User: The target is a C-GCAxxG-C-C family protein from Bacillota.

Target sequence: MNAEERGELAAQYFLKGYNCAQSVAMAFADLTPLSEDEIRRASHAFGGGFGRTRGMCGALASCGLILGFLLPETGDIQADKTELYSRVQEIYRLFENTFGTTKCEKLLENVQSVKGGFAPQPRDEEYYATRPCLKIVRKTAELLSLSAE

Starting minibinder: QREKFLARRAKVLQRVRDFGDEDMTRAVEKALDEAQAKVDTEDTDEAWAEARRLQILLMLQVMDAAQ

Co-folded model of the target and the binder:
């Protein structure tokens, strides 16, 4: 599955009602030892920039989650940590270059959104027309796919 | 890491040539050549990391234009 196909798959998950973090992570479930449902559950809390605190974008957080499965472990704990953090920093910089920020709050500053709330927002036409999340999800999956090559 | 770098370079070139925009192809070729020249003269982890990020960003830009 190429980068464009990963981006489309992530976009389709988002259109089904999954949050940004779930959408990116679930688009790569086939490359992990986990089921789609396990990946959905593992990524859920990263939505809304970590549970709607509007911190780091959940799509970006899910890149880190997926990288943890994709990078081979050599058994050298320090070397494995160094390699993983190097690749996480790469994706972080790619994301920042692509969208101008990594923070959910800044990515959503021109839309109506609930910070700190618990209730889900409706997934209507206005939600999709005013939020950049579909584009963010698609492009984040594309960059993760390219970074993983 | 040079083999992977050259493979990504080839993929970016093929993708932009398939898109068919001559101006974009020349701009992408120039950027790729500059990245190659830098890692040919600076064999450091930082130089290779920067060059890799450039290749990925160029691919994203070409994919954007084609969508």
């Amino acid at each position: 599955m190429n980068a464009e196909e990963r981006g489309e798959l992530a976009a389709q998950y988002f259109l089904k009602g999954y949050n940004c973090a779930q959408s990116v992570a679930m688009a790569f479930a086939d490359l992990t030892p986990l089921s789609e449902d396990e990946i959905r559950r593992a990524s859920h809390a990263f939505g809304g920039g970590f549970g709607r605190t509007r911190g780091m974008c959940g799509a970006l957080a899910s890149c880190g989650l997926i990288l943890g499965f994709l990078l081979p472990e050599t058994g050298d704990i320090q070397a494995d940590k160094t390699e993983l953090y190097s690749r996480v920093q790469e994706i972080y910089r790619l994301f920042e270059n692509t969208f101008g920020t990594t923070k959910c709050e800044k990515l959503l500053e021109n839309v109506q959104s609930v910070k700190g709330g618990f209730a889900p927002q409706p997934r209507d036409e206005e939600y999709y027309a005013t939020r950049p999340c579909l584009k963010i999800v698609r492009k984040t999956a594309e960059l993760l796919s390219l970074s993983a090559e | 890491q040079r083999e992977k770098f050259l493979a990504r370079r080839a993929k970016v070139l093929q993708r932009v040539r398939d898109f068919g925009d001559e101006d974009m192809t020349r701009a992408v070729e120039k950027a790729l050549d500059e990245a190659q020249a830098k890692v040919d003269t600076e064999d450091t982890d930082e130089a290779w990391a920067e060059a890799r990020r450039l290749q990925i960003l160029l691919m994203l830009q070409v994919m954007d234009a084609a969508q």

All structures and binding changes here are computed predictions, not measurements.

Binder I56, on helix 3, rests against target L94 and L146. Is the I56V mutant worse at binding than our reference, the starting design?

Reply: Yes, it is predicted to be worse. Valine reaches both leucines, but binder R52 and Q67 lose hydrogen bonds to the target. The smaller side chain probably fills this hydrophobic patch less well.

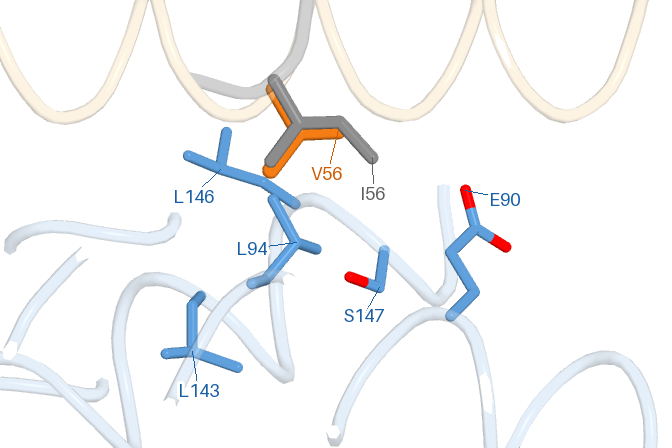
I56V near target L94 and L146, with the old side chain gray, the new one orange and target residues blue. Each close-up shows one of several predicted models, with close polar atoms joined by dashes; the discussion ignores those that don't recur across predictions.

User: Binder L60 touches target E142, L143 and L146, while M63 touches A3, E4 and E142. L60V with M63R: keep or toss?

Reply: Toss; predicted binding worsens. V60 meets only target K139, and R63 only E4. Lost packing is a likely cause, though this pair cannot show which change is responsible.

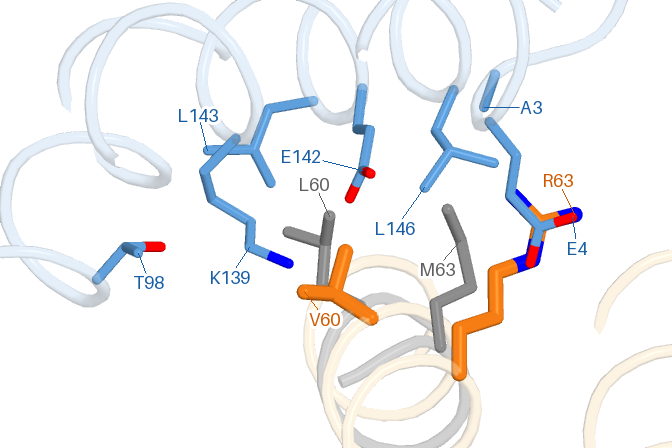
L60V and M63R near target E4, K139, E142 and L146.

User: Binder Q67 hydrogen-bonds to target E142, which L60 also touches. Before I order L60D with Q67N, does the pair hurt binding?

Reply: No, it is predicted to be essentially neutral, so the reference stands. D60 touches target L143 and forms a salt bridge with K139, while N67 only grazes E4. The bridge may offset the lost hydrogen bond and repulsion from E142.

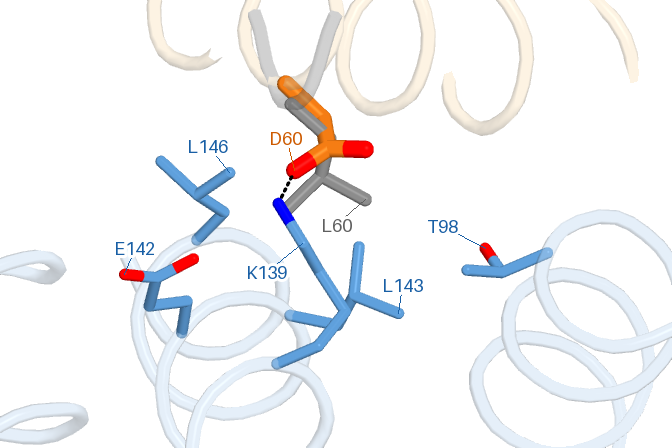
L60D near target K139, E142 and L143.

User: Binder K11, on helix 1, forms a salt bridge with target E149. Is K11R worse than the reference?

Reply: No, modelled binding is equivalent, and K11 stays. Arginine makes the same bridge, suggesting that either positive side chain serves.

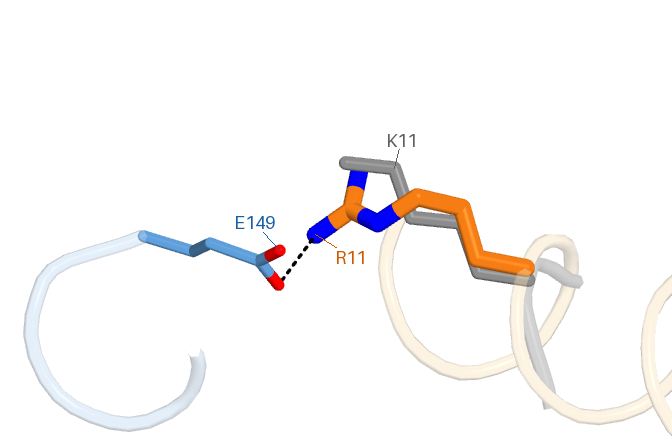
K11R beside target E149.

User: Binder L57, on helix 3, lies against target L94 and N97. Keep or toss L57V?

Reply: Either; predicted binding is about the same, so L57 remains. Valine just brushes L94, while binder R52 gains a hydrogen bond to target E149's backbone. That may compensate, or leucine's packing may matter little.

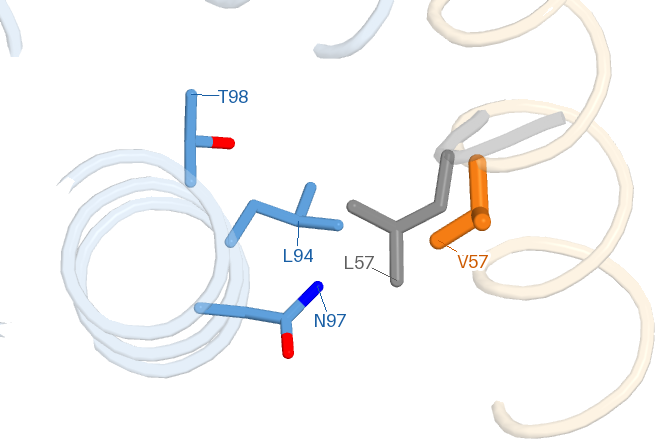
L57V near target L94 and N97.

User: Binder K4, on helix 1, has no steady target contact, and R53, on helix 3, presses against target R93. Before I order K4R with R53Y, does binding suffer?

Reply: No, the pair is predicted to help, and this becomes the reference. Y53 lies against target R93 and L94, while R4 makes no lasting contact. Binder E50 gains a salt bridge to R93 and R8 a hydrogen bond to target E149's backbone, though Q67 loses its bond. Relieving repulsion between arginines is a plausible reason, but neither change is tested alone.

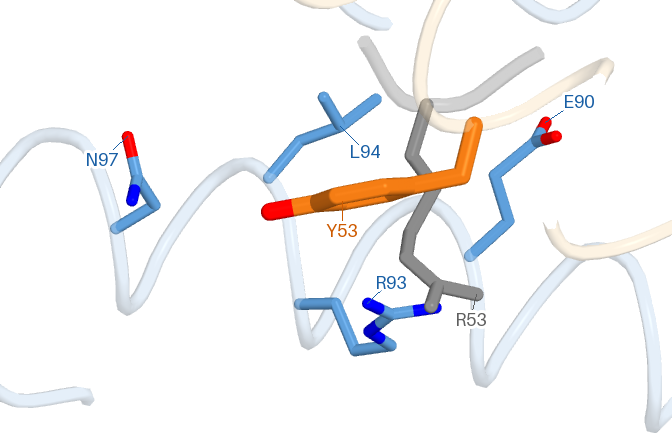
R53Y near target R93 and L94.

User: Binder L60 now sits against target L143 and L146. Does L60S bind worse than the reference?

Reply: No, it is predicted to bind better and is carried forward. Serine hydrogen-bonds to target K139 through both side chain and backbone. With charged K139 and E142 nearby, a small, neutral polar residue may suit this spot better than leucine.

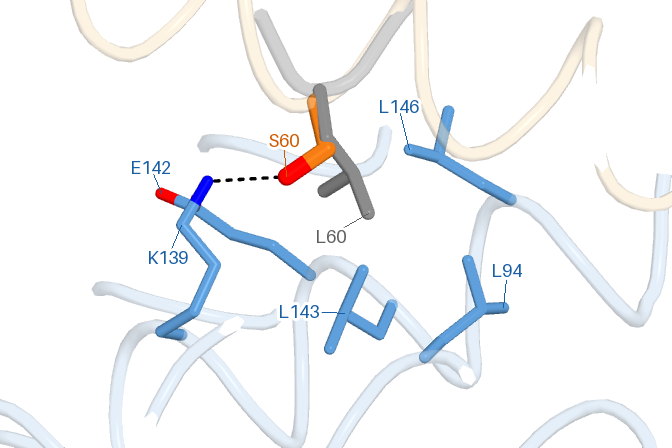
L60S near target K139, E142, L143 and L146.

User: Binder Q67, at the chain's end, now only skims target E142. Q67K: keep or toss?

Reply: Either; computed binding is essentially unaffected, so Q67 stays. Lysine forms a salt bridge with E142, but an ion pair on a presumably mobile terminus may be worth little.

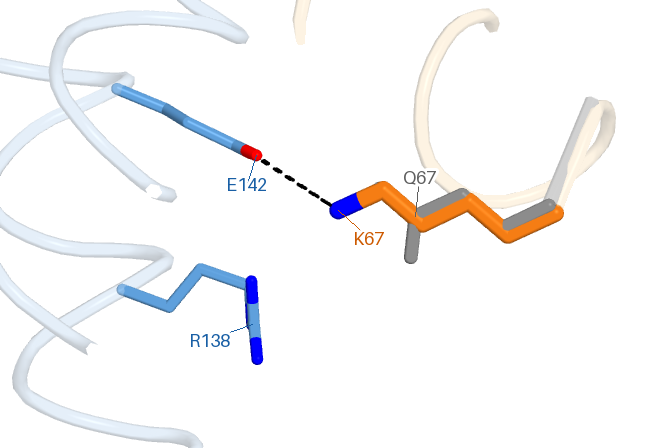
Q67K near target R138 and E142.

User: Binder R8, on helix 1, hydrogen-bonds to the backbone of target E149. Before R8E goes on the order sheet, does it hurt?

Reply: Yes, predicted binding suffers. The hydrogen bond disappears and glutamate puts a negative charge near E149, probably turning attraction into repulsion.

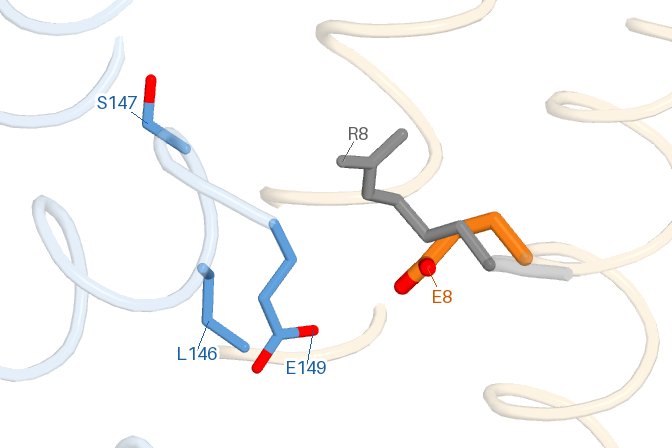
R8E near target L146, S147 and E149.

User: Binder M63, on helix 3, nestles among target E4, E142 and L146. Is M63R alone worse than the reference?

Reply: Yes, it is modelled as worse. Arginine still touches L146 and gains a salt bridge with E4, but leaves E142. Binder I56 also loses target L146, and S60 its backbone bond to K139. The new bridge apparently cannot repay the disturbed fit.

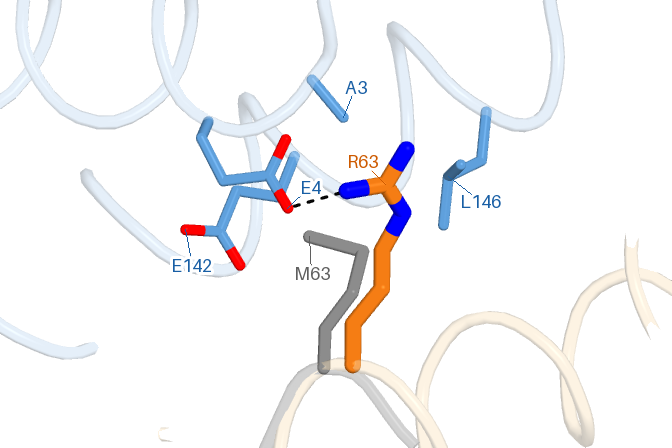
M63R near target E4, E142 and L146.

User: Binder R52, on helix 3, bridges to target E90, leans on R87 and hydrogen-bonds to S147's backbone. Keep or toss R52N?

Reply: Either; expected binding is similar, and R52 stays. Asparagine hardly reaches E90, but binder R4 picks up hydrogen bonds to the backbones of target S147 and E149, which may cover the loss.

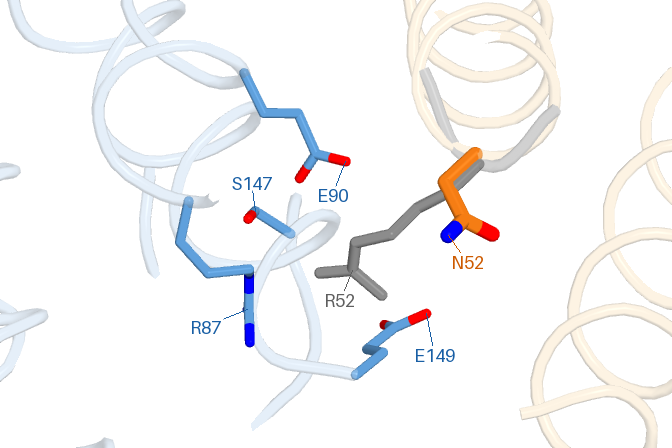
R52N near target R87, E90 and S147.

User: Back to binder M63, against target E4, E142 and L146. Before I order M63N, does it harm binding?

Reply: Yes, binding is predicted to suffer. Asparagine retains only a glancing contact with L146. It is probably too short and polar to replace methionine's long, flexible, nonpolar side chain.

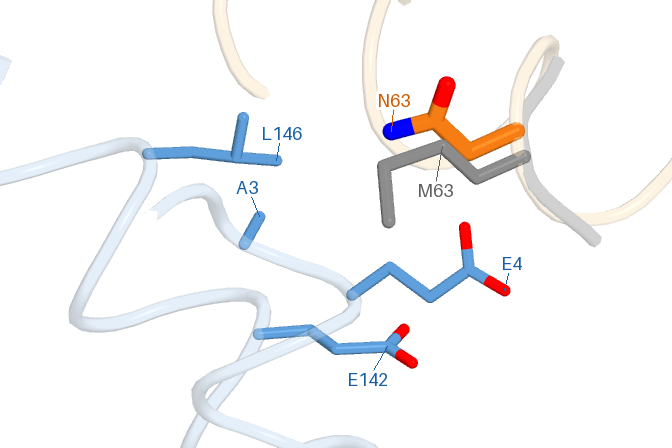
M63N near target E4, E142 and L146.

User: Binder I56 now contacts target L94, L146 and S147. Is I56L worse than the reference?

Reply: No, it is predicted to be equivalent, so I56 stays. Leucine keeps those contacts and adds target E90, though binder R8 loses its bond to E149. Given valine's result, hydrophobic bulk seems to matter more here than branching.

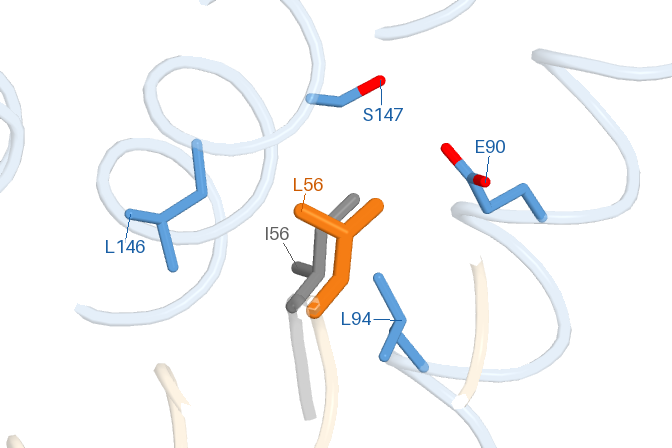
I56L near target E90, L94, L146 and S147.

User: On helix 3, binder L57 touches target L94 and N97, and M59 touches L146. L57M with M59F: keep or toss?

Reply: Either; modelled binding hardly moves, and the reference stands. Both replacements keep the same partners, and binder M63 adds target A3. These positions appear to tolerate other hydrophobic residues, at least in combination.

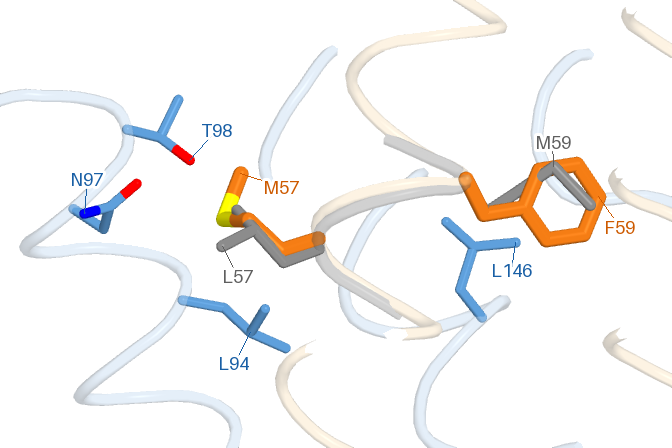
L57M and M59F near target L94, N97 and L146.

User: Binder V12, on helix 1, and Q55, on helix 3, make no steady target contact. Before I order V12L with Q55M, do they hurt binding?

Reply: No, they are predicted to help, and both join the reference. Neither new residue engages the target, but binder R8 gains a hydrogen bond to target L146's backbone, and R52 one to S147. Better packing between the binder's helices might position those arginines, though the contacts do not establish this or separate the changes.

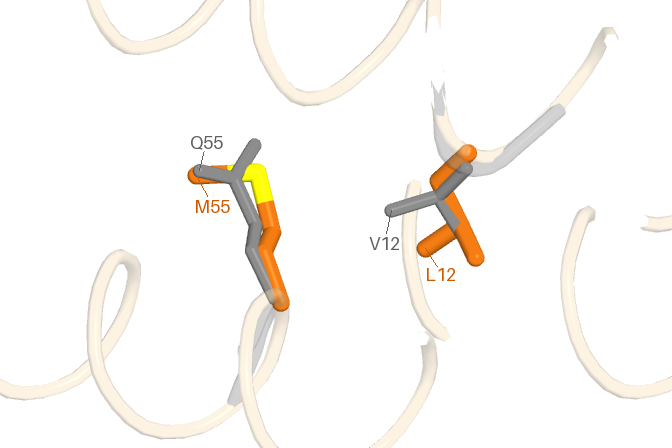
V12L and Q55M, with no target residue close enough to be drawn.

User: Binder E50, on helix 3, forms a salt bridge with target R93. Is E50I worse than the reference?

Reply: Yes, predicted binding is weaker. Isoleucine makes no stable target contact, so losing the charge pair is the likely cost.

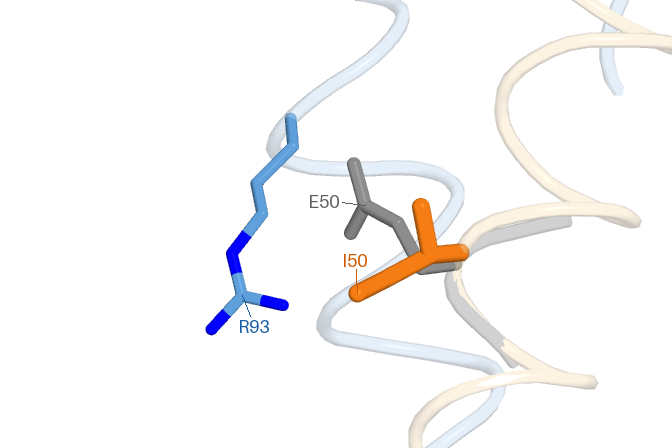
E50I near target R93.

User: Binder E50 pairs with target R93, and D64, further along helix 3, pairs with K139 close to E142. E50R with D64S: keep or toss?

Reply: Toss; computed binding worsens greatly. R50 finds no steady partner, and S64 offers target K139 only a hydrogen bond. Removing both salt bridges probably explains the drop, though each change's share is unknown.

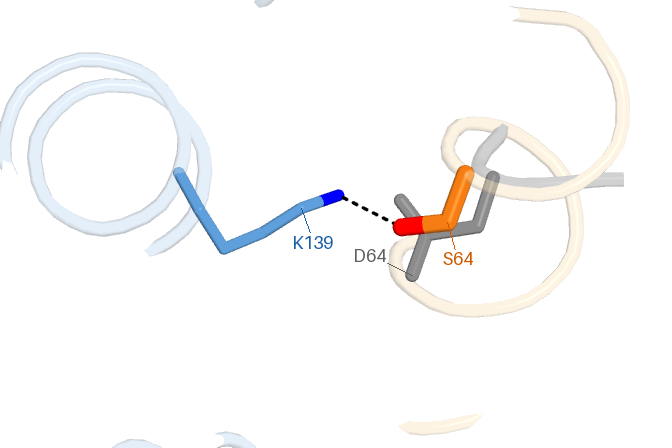
D64S beside target K139.

User: Binder Q61, on helix 3, grazes target N97, and M63 touches A3, E4, E142 and L146. Before I order Q61L with M63F, does the pair hurt?

Reply: Yes, predicted binding suffers badly. L61 has no lasting contact, and F63 loses target E142. Binder R8 trades its hydrogen bond to E149 for a salt bridge, and R52 loses its packing with target R87 and one bond to S147. A rigid ring may fit poorly where methionine adapts, but Q61L could also contribute.

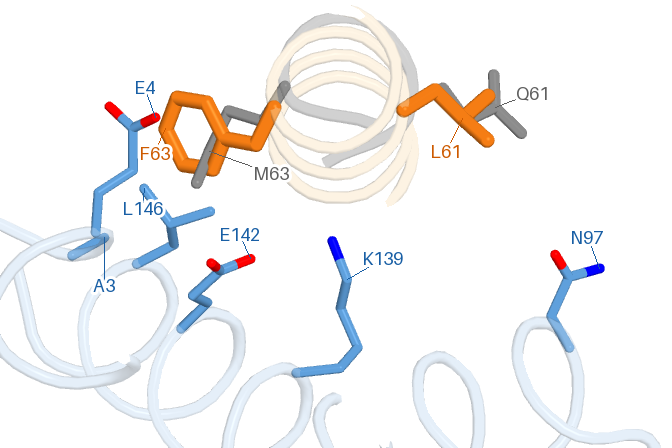
Q61L and M63F near target A3, E4, N97, E142 and L146.

User: Which design is best overall?

Reply: The one carrying K4R, V12L, R53Y, Q55M and L60S. It is predicted to bind far better than the start, with a confidently modelled interface.

Its sequence: QRERFLARRAKLLQRVRDFGDEDMTRAVEKALDEAQAKVDTEDTDEAWAEARYLMILLMSQVMDAAQ

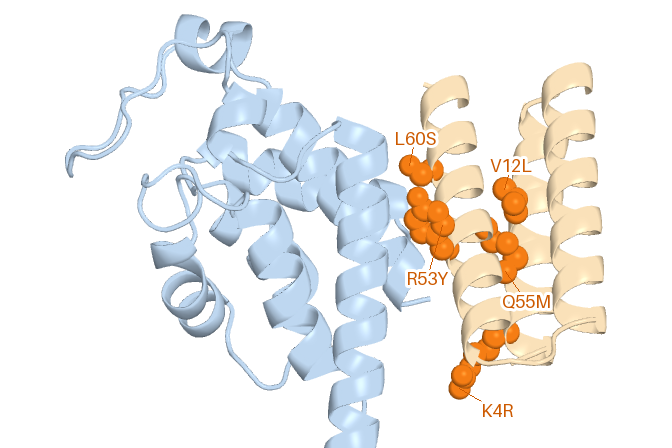
The whole final complex, with the target pale blue, the binder pale orange and side chains that differ from the start as orange spheres.

User: What does this target want from a binder?

Reply: The predictions favor a hydrophobic face on helix 3 over target L94 and L146, with isoleucine or leucine at binder position 56 and flexible methionine at 63. Around it, they favor binder E50 opposite target R93, and small polar S60 and probably acidic D64 opposite K139. On helix 1, R8 bonds to the backbone of target L146 and E149, while positive residues at 11 and 15 pair with E149 and E4.

Binder Y53 with R4, and L12 with M55, are favored as pairs, so residues without target contacts deserve attention too. Positions 52, 57, 59 and 67 look more forgiving. The predictions argue against shrinking 56 to valine, placing an acid at 8, removing the acid at 50, or making 63 charged or short and polar, and they cast doubt on an aromatic ring there.